Tuning a minibinder against a very-short-patch-repair endonuclease

A phenylalanine stands out on one face of this very-short-patch-repair endonuclease from Bacteroidales, an oily ring at a site otherwise rich in aspartate and glutamate. Our helical minibinder, 68 residues long, lies across that site with its second and third helices. All the structures and outcomes here are computed, so each verdict describes the quality of a predicted interface and none rests on an experiment.

The target: MRNEDDKLMNRKDQKGNRKRLRRTATPSEKGLWKLLKELRPYGILFHRQHSIGKYIVDFYCPKIRLVIELDGQSHVGNEEYDIYREEYIKQVAGVRFLRYENKFVFEHPDCILADIKEIWNSCL

The starting binder: MSEGERVTREFKALARKANEREKMRLLQAFVPKMMAAAGPGYSEAEAEALSREYYLMGKRILRRVAAQ

Predicted complex (target, then binder):
């Protein structure tokens, strides 16, 4: 019946948009996550979409207090907000930030692993 | 001067003016620029090793710039 489909579509559309935005990873996010999972045998464990205060960060390793985020091209023109957000997260949680452009994840994954291992080793 | 040396000099100059976010972006752009300057003809394994060496070189440069 069209009415039932319309009502369901409207309700699912709102919930579906939230779930898709929260659950749908970009190719770069999927690629980075796959790379980070390779570190699990070394005891280096990341969480996806982790909350720090009122903000959600892309990837977080609590043991070394490391946040990793993908730095998209759409950051132009919103730099003041990004600076405030990063400073807040650093103050609240005492974290380090690594930021990678989407393209770098695919082209130079070993450089990302090297950064993480360097920080990890400095914390041992 | 070689293309690699020119890329490196430009990177140093930009890094001296850059904040931490800009330094990370500069570093990530430095690697493919150096790879391009090295020319074609390396295998995938050689490319991986070269990119890592240029990345480490860029990080050393950033640390020296920060110490000044």
């Amino acid at each position: 019946m069209r009415n039932e489909d319309d009502k369901l579509m409207n309700r699912k559309d709102q919930k579906g948009n939230r779930k898709r935005l929260r659950r749908t990873a970009t190719p770069s996010e999927k690629g980075l996550w796959k790379l980070l999972k390779e570190l699990r045998p070394y005891g280096i464990l990341f969480h996806r979409q982790h909350s720090i205060g009122k903000y959600i960060v892309d990837f977080y390793c609590p043991k070394i207090r490391l946040v990793i985020e993908l730095d998209g091209q759409s950051h132009v023109g919103n730099e003041e907000y990004d600076i405030y957000r990063e400073e807040y997260i650093k103050q609240v949680a005492g974290v380090r930030f690594l930021r990678y452009e989407n393209k770098f994840v695919f082209e130079h994954p070993d450089c990302i692993l090297a950064d993480i291992k360097e920080i990890w080793n400095s914390c041992l | 001067m070689s293309e690699g040396e020119r890329v490196t000099r430009e990177f140093k100059a930009l890094a001296r003016k850059a904040n931490e976010r800009e330094k990370m972006r500069l570093l990530q752009a430095f690697v493919p620029k150096m790879m391009a300057a090295a020319g074609p003809g390396y295998s995938e394994a050689e490319a991986e090793a070269l990119s890592r060496e240029y990345y480490l070189m860029g990080k050393r440069i950033l640390r020296r710039v920060a110490a000044q």

That ring is the target's Phe104. Each trial makes one change to the incumbent, the best binder so far, and the change is carried forward only if the variant ranks higher.

Trial 1 changes arginine 52 to tryptophan in the third helix, where the arginine just grazes the target's Asp110 and Cys111. The variant is far inferior by the score. It has no reliable bound pose, perhaps because the broad, rigid ring cannot bend out of the way as arginine can.

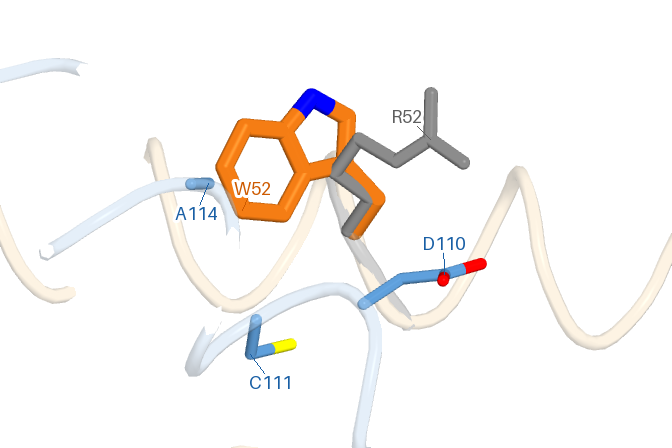
Arginine 52 (gray) to tryptophan (orange), overlaid on the earlier pose, with target Asp110, Cys111 and Ala114 in blue. Only one of the repeated predictions is pictured each time, with dashes for its possible hydrogen bonds; only those that persist from model to model count as bonds in the text.

Trial 2 changes methionine 24 to glutamine in the second helix. The methionine brushes the target's Leu98, Arg99 and Tyr100. The change is predicted to diminish binding sharply, and no convincing complex emerges. The side chains are similar in length, so added polarity is the likely problem.

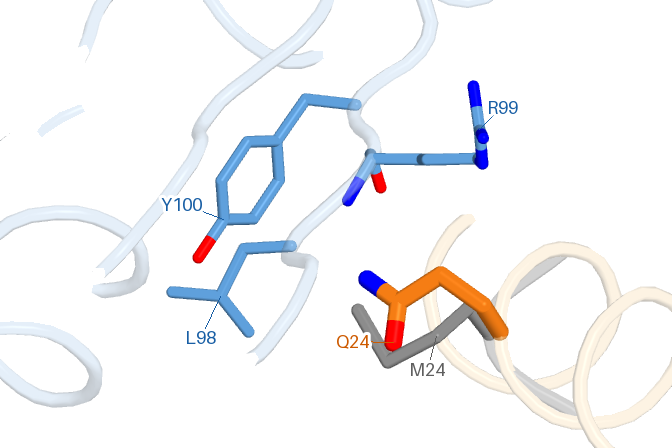
Methionine 24 to glutamine, overlaid on the earlier pose, beside target Leu98, Arg99 and Tyr100.

Trial 3 takes glutamine 28 to serine. From the second helix, this glutamine hydrogen-bonds to the target's backbone at Arg99 and Glu101 while resting against Tyr100 and Phe104. The variant is expected to be a much weaker binder. Its placement becomes uncertain, and serine is probably too short to reach that backbone.

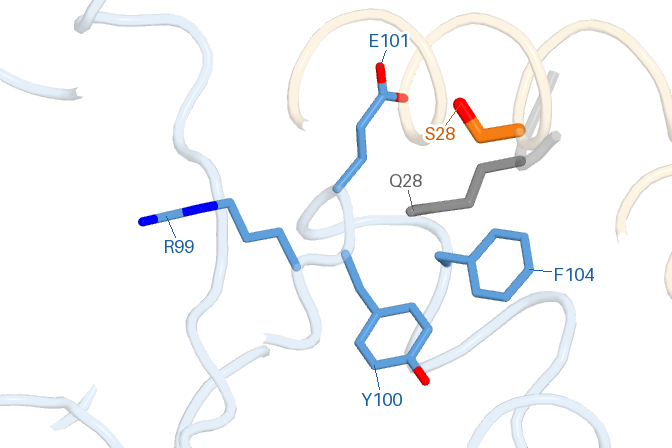
Glutamine 28 to serine, with target Arg99, Tyr100, Glu101 and Phe104.

Trial 4 changes methionine 24 to valine, revisiting the light contact with target Leu98, Arg99 and Tyr100. This is predicted to be strongly deleterious, leaving no dependable pose. Being nonpolar is apparently not enough: valine has less reach, and its branching near the backbone suits a helix poorly.

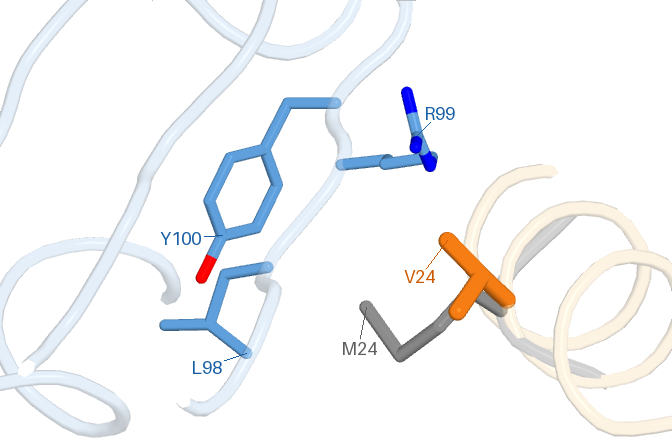
Methionine 24 to valine, overlaid on the earlier pose, near target Leu98, Arg99 and Tyr100.

Trial 5 changes glutamate 48 to arginine in the third helix. The glutamate lies against the target's Asp110, putting negative charges side by side. The change is predicted to boost binding, and the variant becomes the incumbent. Arg48 forms a salt bridge with Asp110, so the gain probably comes from turning repulsion into attraction.

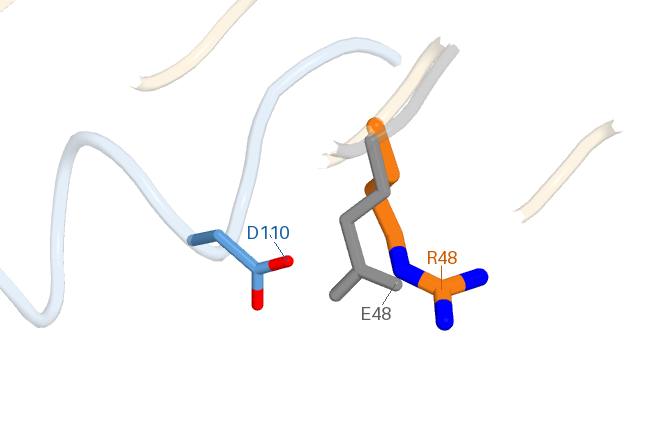
Glutamate 48 to arginine, next to target Asp110.

Trial 6 changes lysine 59 to asparagine, farther along the same helix, where the lysine makes salt bridges to the target's Asp115 and Glu118. By the score, the result is far inferior to the incumbent. The binder cannot be placed with confidence, plausibly because a short, neutral amide cannot replace a charge held out toward those acids.

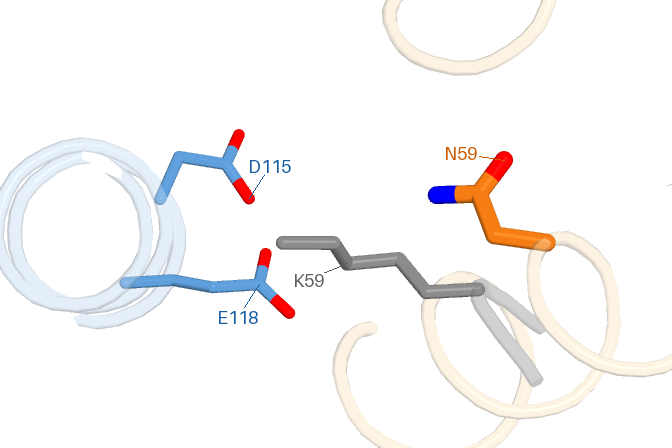
Lysine 59 to asparagine, overlaid on the earlier pose, with target Asp115 and Glu118.

Trial 7 takes glutamine 28 to threonine, replacing the amide that bonds to the target's backbone at Arg99 and Glu101. Binding is predicted to diminish greatly, and no trustworthy pose remains. Like serine, threonine offers a hydroxyl that probably sits too close to the helix to span the gap.

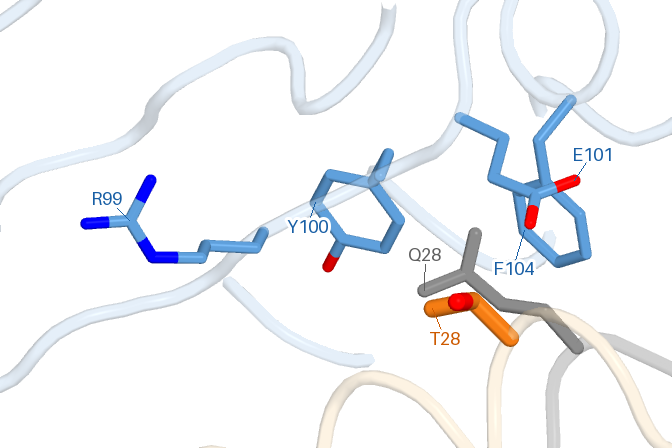
Glutamine 28 to threonine, with target Arg99, Tyr100, Glu101 and Phe104.

Trial 8 changes tyrosine 55 to methionine. This third-helix tyrosine nestles against the target's Phe104, Cys111 and Asp115, and hydrogen-bonds to the aspartate. The variant is expected to be a far weaker binder, with no well-defined complex. Methionine keeps some hydrophobic character, so the flat ring, the hydroxyl or both seem to matter.

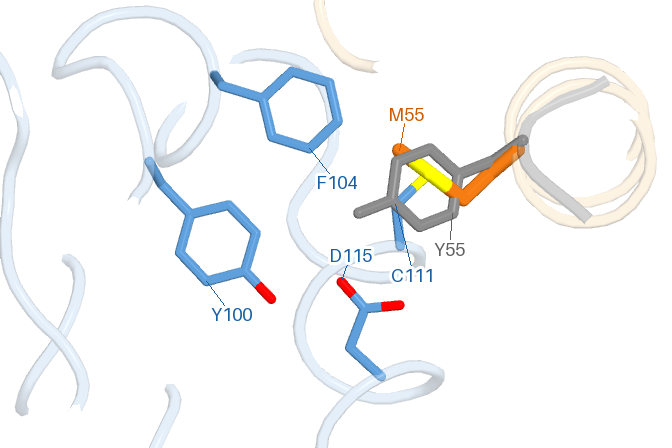
Tyrosine 55 to methionine, overlaid on the earlier pose, among target Tyr100, Phe104, Cys111 and Asp115.

Trial 9 changes methionine 24 to glutamate. In the incumbent, the methionine skims the target's Asp115 as well as Leu98, Arg99 and Tyr100. The change is predicted to be highly deleterious and yields no reliable pose. Glutamate probably shares glutamine's polarity problem, and it also brings negative charge near Asp115.

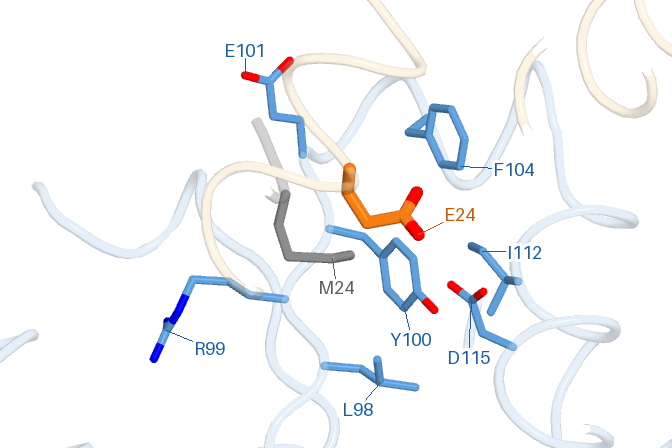
Methionine 24 to glutamate, overlaid on the earlier pose, near target Leu98, Arg99, Tyr100 and Asp115.

Trial 10 takes methionine 24 to tryptophan, at the same loose contact with target Leu98, Arg99, Tyr100 and Asp115. The variant is inferior by the score, though the drop is less severe than for glutamine, valine or glutamate. Trp24 settles against Leu98. The position seems to favor a nonpolar side chain with some reach, and flexible methionine may fit better than a stiff ring.

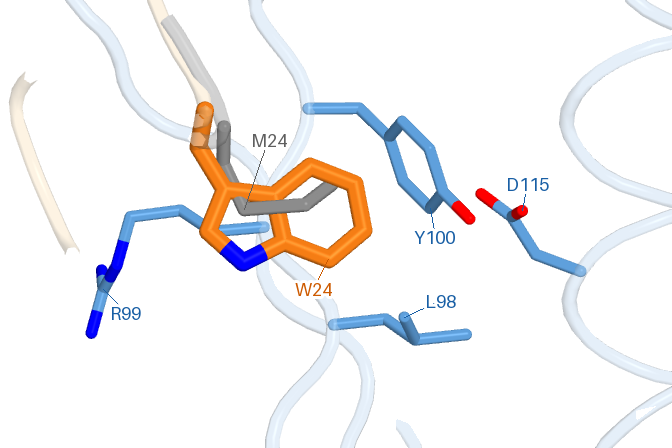
Methionine 24 to tryptophan, with target Leu98, Arg99, Tyr100 and Asp115.

Trial 11 changes lysine 59 to glutamate, reversing the charge that pairs with the target's Asp115 and Glu118. This is predicted to diminish binding severely, and the model finds no convincing arrangement. Together with the asparagine result, it suggests that these acids need a positive partner.

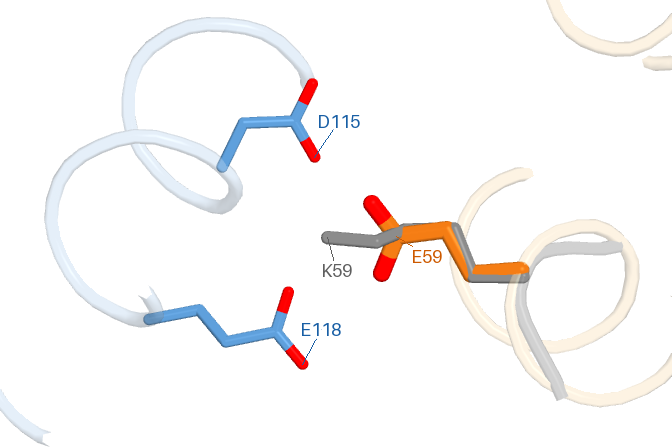
Lysine 59 to glutamate, overlaid on the earlier pose, with target Asp115 and Glu118.

Trial 12 changes glutamine 28 to histidine, where the glutamine both bonds to the target's backbone and leans on Tyr100 and Phe104. The variant is far inferior by the score. His28 still rests on those rings but lacks the backbone hydrogen bonds. Elsewhere, binder Arg52 now lies against target Asp110, and binder Arg25 loses its salt bridge to target Asp71. Packing alone appears insufficient at position 28, although the lost bridge may contribute.

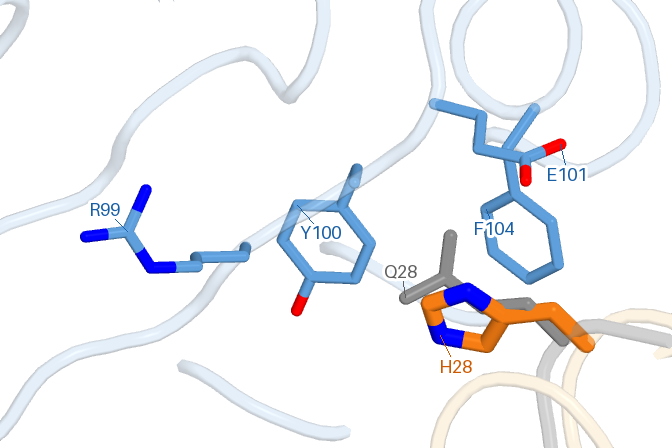
Glutamine 28 to histidine, with target Arg99, Tyr100, Glu101 and Phe104.

Trial 13 takes tyrosine 55 to arginine, replacing the ring that meets the target's Phe104, Cys111 and Asp115. The change is predicted to be strongly deleterious, and the binder's position becomes uncertain. Arginine could in principle pair with Asp115, but like methionine it probably cannot reproduce tyrosine's fit beside Phe104.

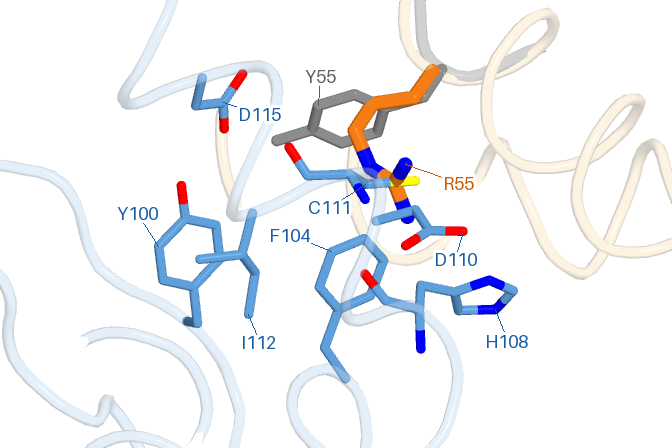
Tyrosine 55 to arginine, overlaid on the earlier pose, near target Phe104, Cys111 and Asp115.

Trial 14 changes arginine 21 to asparagine in the second helix. The arginine forms a salt bridge with the target's Glu86 and lies against Ile83 and Arg99, despite sharing the latter's charge. The variant is expected to be a weaker binder. Asn21 only just reaches Glu86, while binder Met24 gains firmer contact with target Tyr100. The lost bridge and packing seem to outweigh any relief from repulsion.

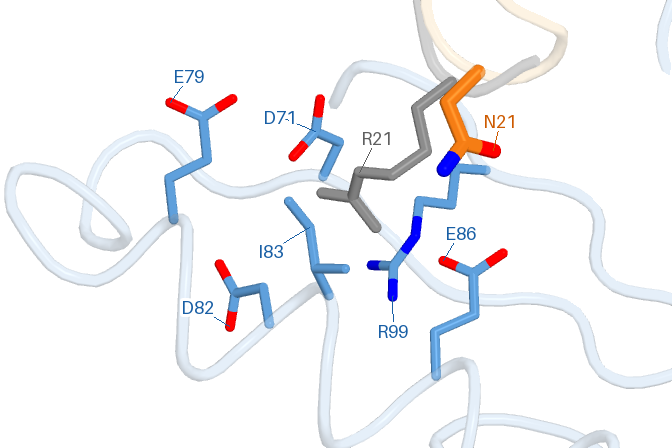
Arginine 21 to asparagine, with target residues including Ile83, Glu86 and Arg99.

Trial 15 changes methionine 34 to leucine, at a second-helix position with no consistent target contact. The variant is far inferior by the score and has no dependable pose. The contacts do not explain this, though the binder's own packing might be disturbed.

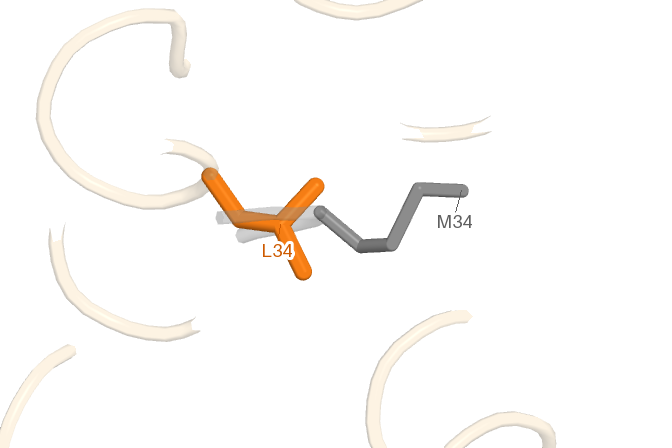
Methionine 34 to leucine, overlaid on the earlier pose, with no target residue close enough to draw.

Trial 16 changes tyrosine 54 to phenylalanine, at a third-helix position that also has no lasting contact with the target. The change is predicted to be beneficial and joins Arg48 in the incumbent. Phe54 does not engage the target either, so the contacts offer no explanation. Any effect of removing the hydroxyl is presumably indirect.

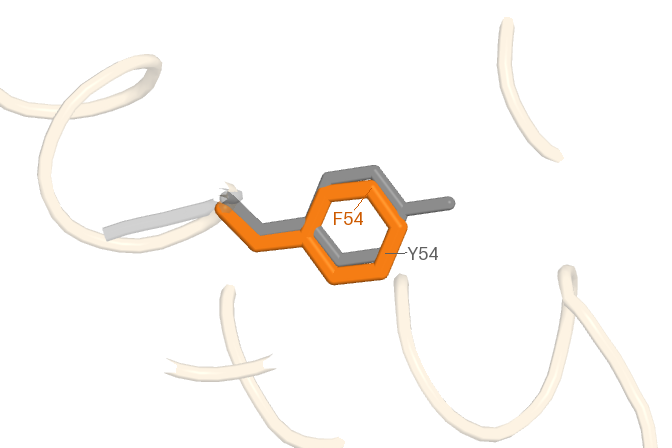
Tyrosine 54 to phenylalanine, with no target residue close enough to draw.

Trial 17 takes arginine 48 to phenylalanine, replacing the salt-bridge partner of the target's Asp110. The variant is expected to be a much weaker binder, and no credible complex is found. An uncharged ring offers a carboxylate little, which supports the idea that positive charge is what sets arginine above both phenylalanine and glutamate here.

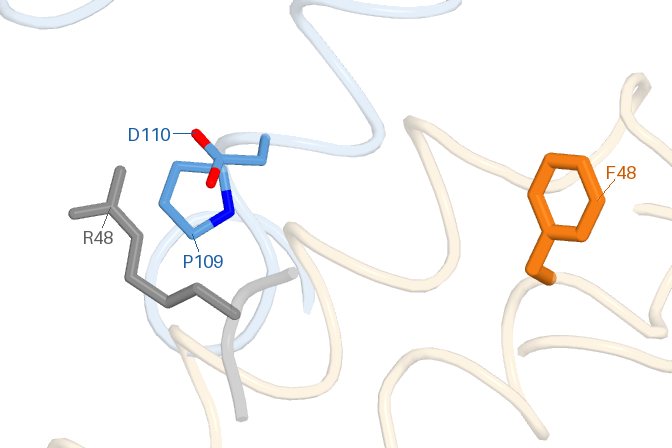
Arginine 48 to phenylalanine, overlaid on the earlier pose, beside target Pro109 and Asp110.

Trial 18 changes arginine 52 to valine. The arginine makes only glancing contact with the target's Asp110, Cys111 and Ala114. The variant is superior by the score and becomes the incumbent. Val52 sits against Asp110, while binder Arg63 gives up its salt bridge to target Glu118. Given the tryptophan result, this spot may be tight enough that compactness matters more than charge.

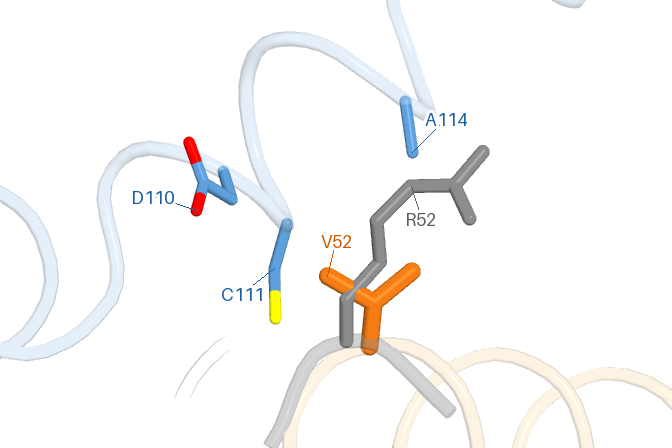
Arginine 52 to valine, with target Asp110, Cys111 and Ala114.

Trial 19 changes arginine 25 to serine in the second helix, where the arginine forms salt bridges with the target's Asp71 and Glu79. The change is predicted to diminish binding and is not kept. Ser25 has no lasting target contact. Binder Val31 gains contact with target Phe104, but binder Arg48 loses its bridge to target Asp110. The missing charge pairs are the likely cost.

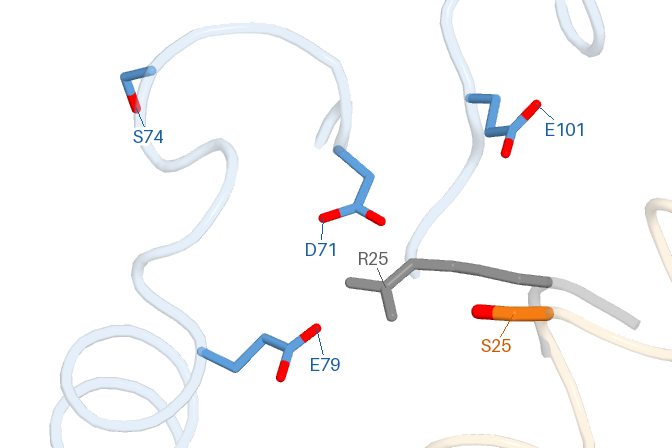
Arginine 25 to serine, with target Asp71, Ser74, Glu79 and Glu101.

The best design overall comes from trial 18 and combines glutamate 48 to arginine, tyrosine 54 to phenylalanine and arginine 52 to valine. It is far superior to the start by the score, and its interface is predicted with confidence.

Its sequence: MSEGERVTREFKALARKANEREKMRLLQAFVPKMMAAAGPGYSEAEARALSVEFYLMGKRILRRVAAQ

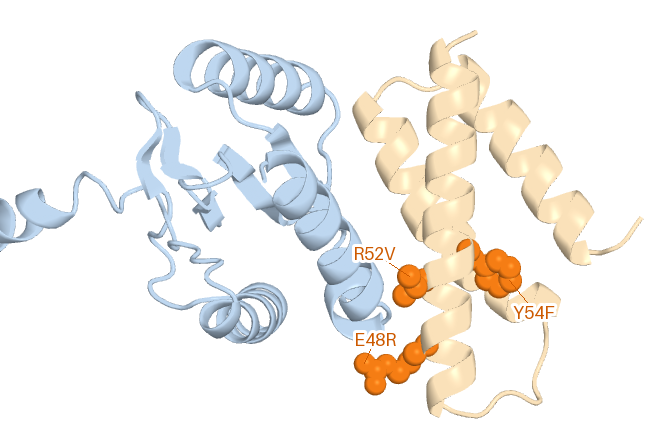
The final complex, with the target pale blue, the binder pale orange and the changed binder side chains Arg48, Val52 and Phe54 as orange spheres.

The predictions favor a binder that meets the target's Phe104 with side chains able to pack and hydrogen-bond at once. Binder Gln28 supplies an amide long enough to reach the target backbone at Arg99 and Glu101, and binder Tyr55 supplies a ring and a hydrogen bond to target Asp115. Nearby, binder Val31 rests on target His108.

Around this center, they favor long, positive side chains facing the target's acids: Arg21 and Arg25 toward Asp71 and Glu79, with Arg21 also reaching Glu86, then Arg48 toward Asp110, and Lys59 toward Asp115 and Glu118. They also prefer compact valine at binder position 52, flexible, nonpolar methionine at 24 and, for reasons the contacts leave open, Met34 and Phe54. They argue against removing or reversing those positive charges, substituting Gln28 or Tyr55, putting a large ring at 52, or making position 24 short, polar or bulky.